# Designing a minibinder against a PemK-like protein

The target is a PemK-like protein from Rhodospirillales.

Target sequence: MPTFEPLEVVTVPFPFVERPVLKRRPAVVISRPVRQDRLGLIWVVMITSARNEAWPGDIPVADITLAGLSRPSVIRPCKMSVIEPAEIRAIGRLDADGIDALTRALAEILPPLQPPALRP

Starting binder: MSKEFELTALLKKPSLPVLEGLLAALQVAMLAVDPEVKPKSKEELKKFLTKEGTRRVRYGNRNIEIIVKKKKDFYRITFRVVKE

Co-folded model of the target and the binder:
């Protein structure tokens, strides 16, 4: 079963399309490989075009080339998905600014999940 | 009507490990809504997966919209935390 490292940028299928499978969306992996293998699911935070209507906490992707993206994009921490591993393809990784901002955003959104940076 | 958080699961061919993974993700989402609420049993959580449509339920101190859509080729479940 394929696994992906946290903070890799991947493409995932977009769920409401019955038409040809040309609609894949970028996302950032936030689950660890051990969880992915045991649970059969990969947890991701969605990425979308910077031209779309903003949601709270959107984070601009500073280095879209490193992320494997072709246009101005934002990470959307308030929009998460869980996807089966067979449907996922790796395309890049986040830059350091994106990693820092996403880590803080996850800590604010999901405090009971204990972001790693908050432990002494 | 502002959304605080949204989790969407997309399943093409759910297997037992995939369903257990989804139930674990649902537990995490429910604890994010209210950390003092007791975890629901697998039996109780499975009820959210079996009925297509949109439901709005009170869970701890928050309202949750649960949207289940079955299509020919996939099964989609969305959990959305909404403001009162």

All structures and outcomes here come from computation, and none has been measured in an experiment.

## 1. F5H+K13L

In the starting design, our first reference, F5 in binder strand 1 rests against target M80 and I109, while loop residue K13 grazes target E84. The predicted effect is strongly unfavorable for binding. The variant cannot be placed reliably on the target. Polar histidine may suit the hydrophobic patch poorly, though K13L could contribute.

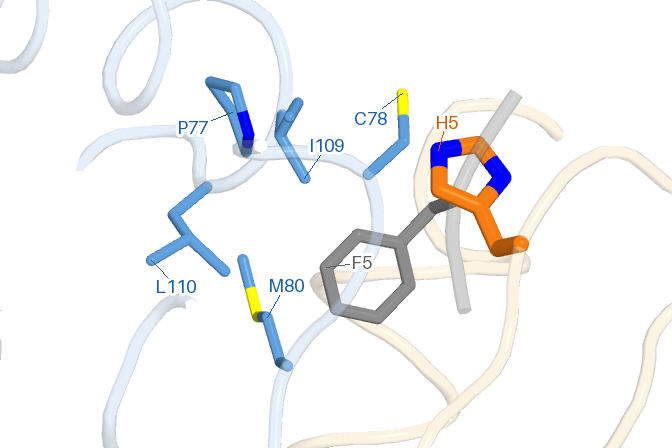
F5H near target M80 and I109, with the old side chain gray, the new one orange and target residues blue. Here and below, any dashes link polar atoms that lie close in one sampled model; the discussion ignores those that don't recur across predictions.

## 2. L7E+K12N+P17N

Binder L7 lies against target W43, M80 and S81. Binder K12 forms a salt bridge with target E87 and a backbone hydrogen bond to E84, and P17 in binder helix 1 brushes target L39. With these substitutions, we expect much looser binding. No dependable complex emerges; a charge among hydrophobic residues and the loss of the salt bridge are both plausible causes.

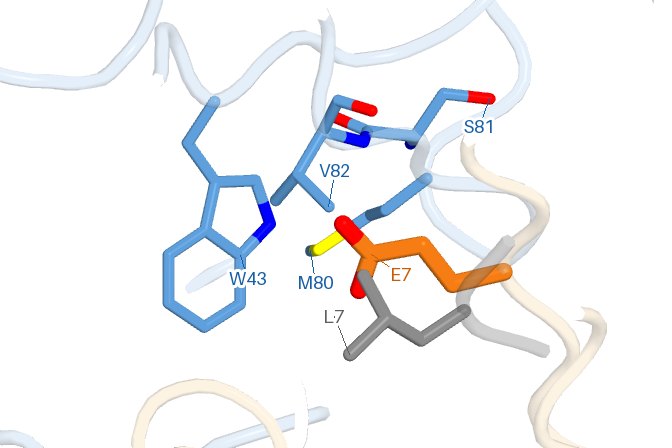
L7E overlaid on the reference pose, beside target W43, M80, S81 and V82.

## 3. K3L+L11V

In binder strand 1, K3 leans on target W55, and L11 skims target L41 and E84. The modelled grip stays about the same, and the reference is kept. Binder L3 still meets W55 and V11 still skims E84, suggesting that the tryptophan accepts either leucine or the hydrocarbon stem of lysine.

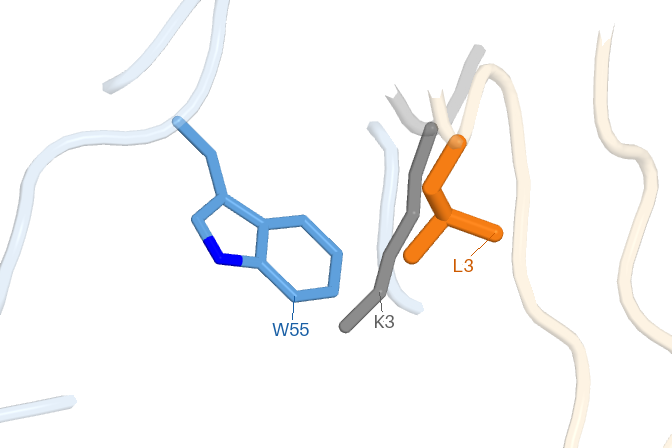
K3L beside target W55.

## 4. L7F+V28A+L31I

Binder L7 and helix residue V28 both contact target W43; V28 also reaches target L113, and binder L31 grazes target P112. When this variant is modelled, the complex is destabilized. Its contacts are uncertain, but phenylalanine may crowd the site while alanine covers less of it.

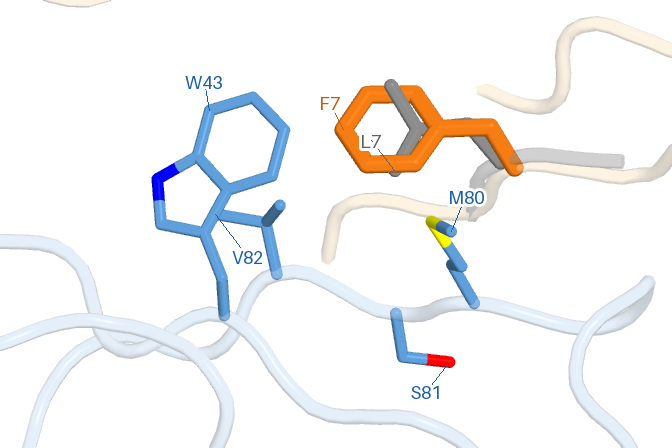
L7F among target W43, M80, S81 and V82.

## 5. K3R+L7S

Binder K3 contacts target W55, and binder L7 sits against target W43, M80 and S81. The computed effect on binding is highly unfavorable. No trustworthy arrangement is found. Since arginine resembles lysine, the likelier cause is serine leaving the hydrophobic surface uncovered.

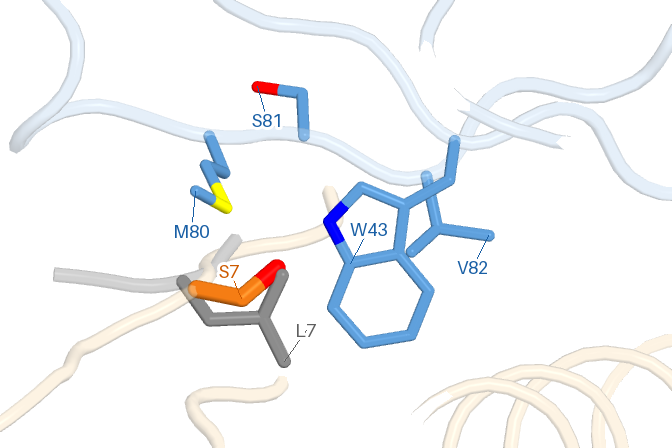
L7S with target W43, M80, S81 and V82.

## 6. A9P+A32G

Both binder alanines make only glancing contact, A9 with target V82 and A32 with target L110 and P112. If we introduce this pair, predicted binding is far looser. The binding geometry is unresolved. Proline may distort strand 1 between binder T8 and L10, whose backbones hydrogen-bond to the target, and glycine may weaken helix 1.

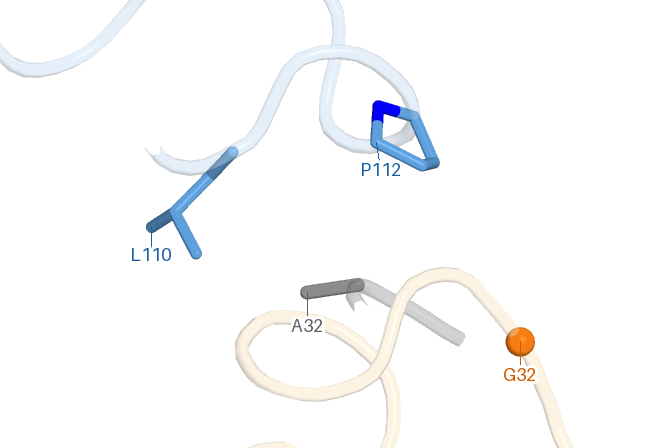
A32G overlaid on the reference pose, near target L110 and P112.

## 7. L7Q+V18A

Binder L7 covers target W43, M80 and S81, and V18 in binder helix 1 meets target L41. The variant's predicted grip loosens. There is no reliable complex to inspect, but both substitutions plausibly take away hydrophobic contact.

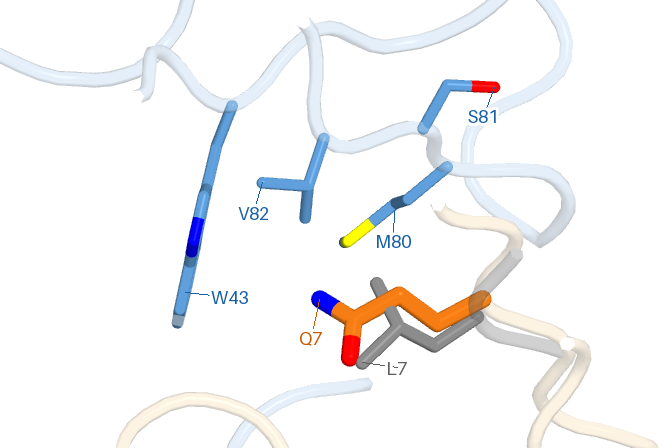
L7Q next to target W43, M80, S81 and V82.

## 8. F5W+A25W

Binder F5 nestles against target M80 and I109, while A25 in binder helix 1 sits against target W43. Modelling the two tryptophans destabilizes the complex. Their placement is uncertain, and either may be too bulky for its site.

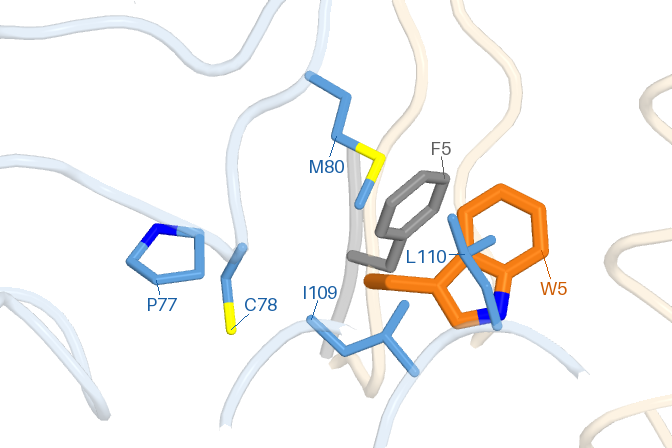
F5W near target C78, M80 and I109.

## 9. P17V+A29V

In binder helix 1, P17 brushes target L39 and A29 has no lasting target contact. The predicted effect is favorable for binding, and this variant becomes the reference. Neither valine engages the target steadily. Elsewhere, binder V28 gains contact with target L110 and binder A32 with target I109, while binder L7 loses target W43 and S81. The benefit may be indirect, through the way the helix settles.

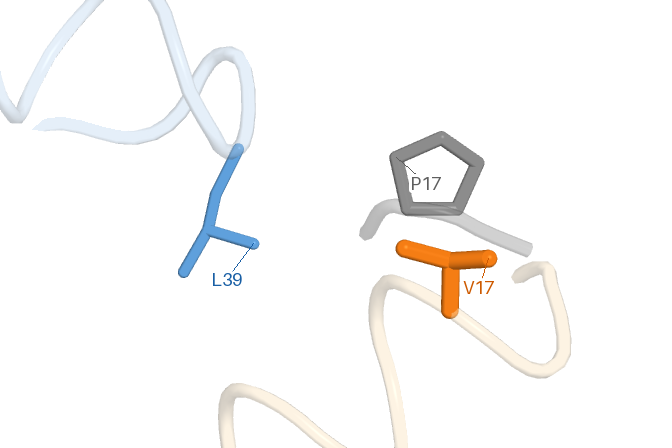
P17V near target L39, with the earlier binder overlaid on the new pose.

## 10. G21M+E84N

Neither G21 in binder helix 1 nor the binder's terminal E84 touches the target consistently. With both replaced, we expect tighter binding, and the pair is carried forward. Binder M21 now lies against target W43, while N84 stays free. Methionine probably fills space that glycine leaves beside the aromatic ring, although its effect is not isolated.

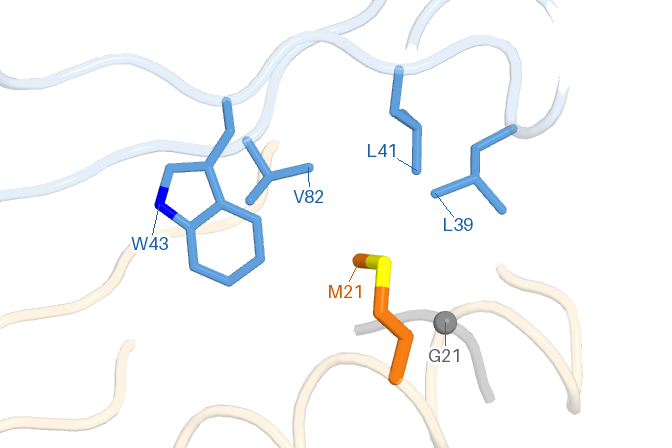
G21M among target L39, L41, W43 and V82.

## 11. M30R+K71W

Binder M30, in helix 1, and K71, in a loop, both lack stable target contacts. The modelled grip loosens, so the reference stands. Binder R30 makes a backbone hydrogen bond with target I109 and touches P111, and binder W71 meets target P15, R19 and P20. However, binder F5 loses target I109, so the added contacts may come at the expense of a more useful one.

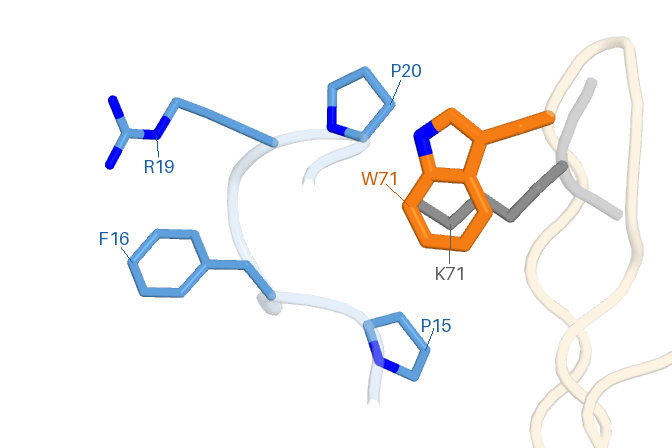
K71W beside target P15, F16, R19 and P20.

## 12. S2K+V28S+L49F

Binder V28 rests on target L110 and P112; binder S2 and L49, in strand 1 and helix 2, have no regular partner on the target. The modelled complex is stabilized, making this the new reference. Binder S28 only grazes target I109, L110 and L113, and K2 and F49 make no persistent contact. The contacts do not explain the gain.

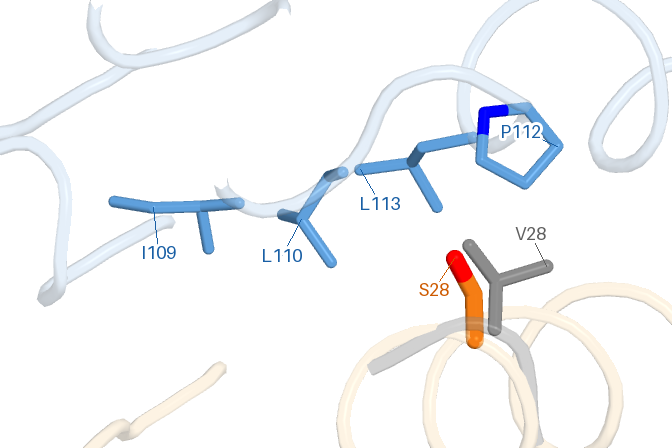
V28S near target I109, L110, P112 and L113.

## 13. V33K+K71W

V33 in binder helix 1 does not engage the target, while binder K71 now hydrogen-bonds to the backbone of target V17. The computed effect on binding is favorable, and both substitutions join the reference. Binder W71 lies against target P15, P20 and L22, and binder K33 brushes target C78. Binder T8 gains target F14, while binder V18 loses target L41.

Tryptophan often stacks well on prolines, but K71W also appears in the unfavorable variant 11. The difference may lie in the accompanying substitution or the changed reference.

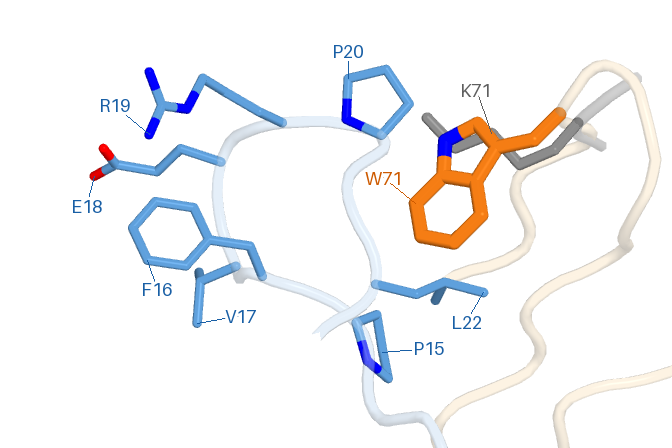
K71W with target P15, V17, P20 and L22.

## 14. K2E+K33N

In the current reference, binder K2 rests on target P56 and binder K33 skims target C78. If we replace both lysines, predicted binding is much looser. Neither new residue holds a target contact, and binder W71 loses target L22. Gains elsewhere, including a salt bridge from binder E6 to target K79, do not compensate. The lysines' reach or positive charge may matter.

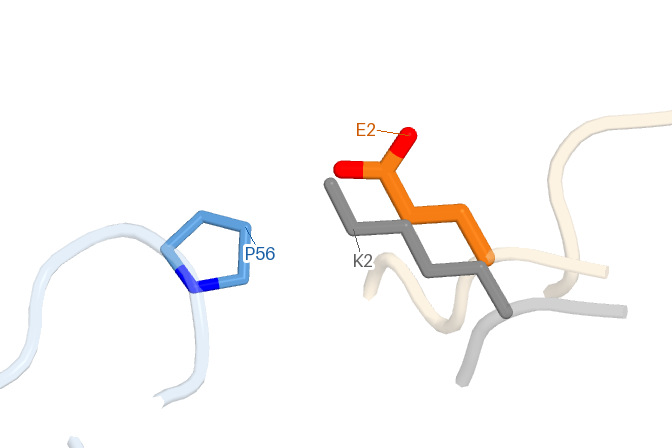
K2E beside target P56.

## 15. E6K+A25E

Binder E6 touches target W55 and pairs its backbone with C78 and M80; binder A25 sits against target W43. The predicted grip loosens sharply. Binder K6 keeps those contacts, and E25 even adds a salt bridge to target R35. Among other rearrangements, binder T8 loses target F14 and P15, and binder L10 loses target L22. A carboxylate against W43 may be costly, as may a lysine near target K79.

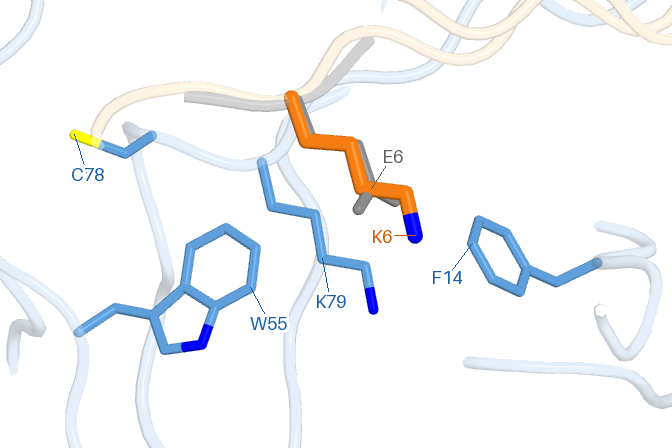
E6K among target F14, W55, C78 and K79.

## 16. F5A+A9W

Binder F5 fits against target C78, M80 and I109, while binder A9 just reaches target V82. When this pair is modelled, the complex is greatly destabilized. Binder A5 only brushes target W55 and C78, binder W9 presses on V82, and the binder shifts position. Losing the phenyl ring probably removes an anchor, and the tryptophan may help displace the strand.

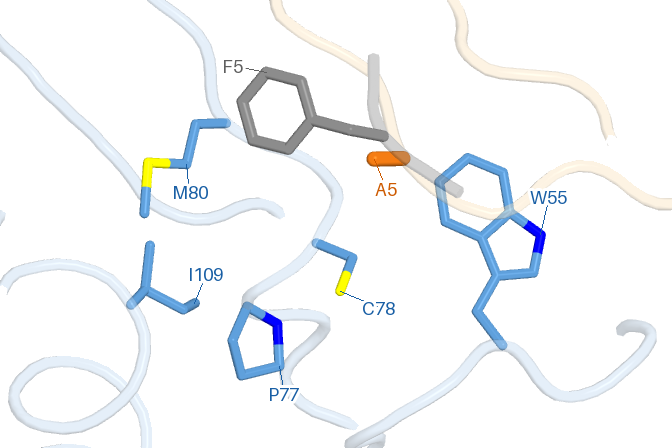
F5A near target W55, C78, M80 and I109.

## The final design

Variant 13 is the best overall, with predicted binding far better than that of the start. It carries S2K+P17V+G21M+V28S+A29V+V33K+L49F+K71W+E84N.

Final sequence: MKKEFELTALLKKPSLVVLEMLLAALQSVMLAKDPEVKPKSKEELKKFFTKEGTRRVRYGNRNIEIIVKKWKDFYRITFRVVKN

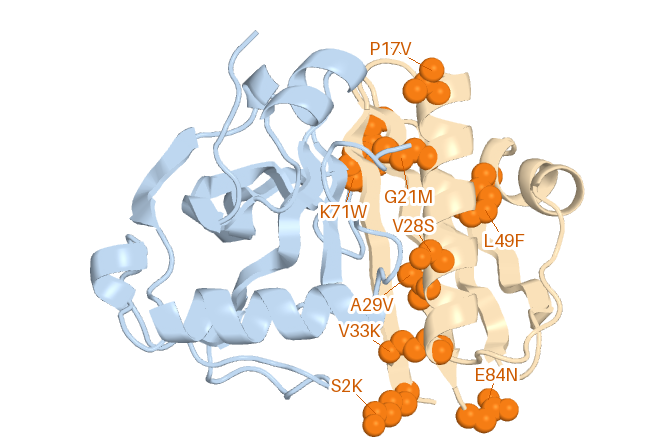
The final complex, with the target pale blue, the binder pale orange and side chains that differ from the start as orange spheres.

## What this target wants from a binder

The predictions favor an intact first strand, with binder E6, T8 and L10 pairing backbone to backbone with target C78, M80 and V82. That strand also supplies hydrophobic side chains: phenylalanine at 5 for target M80 and I109, leucine at 7 for target W43 and M80, and leucine at 10 for target P13, P15, L22 and I83. Position 3 accepts lysine or leucine against target W55.

Around this strand, the favored binder places M21 and a small A25 against target W43, and W71 against target P15, P20 and L22. It keeps K12 for a salt bridge to target E87, along with lysines at 2 and 33.

Because the substitutions come in groups, preferences at single positions are inferences. The predictions argue against polar or resized side chains at binder positions 5 and 7, bulk or charge at 25, proline or tryptophan at 9, and charge reversal at 2 or 6. They also disfavor extra contacts that disturb the fit of the first strand.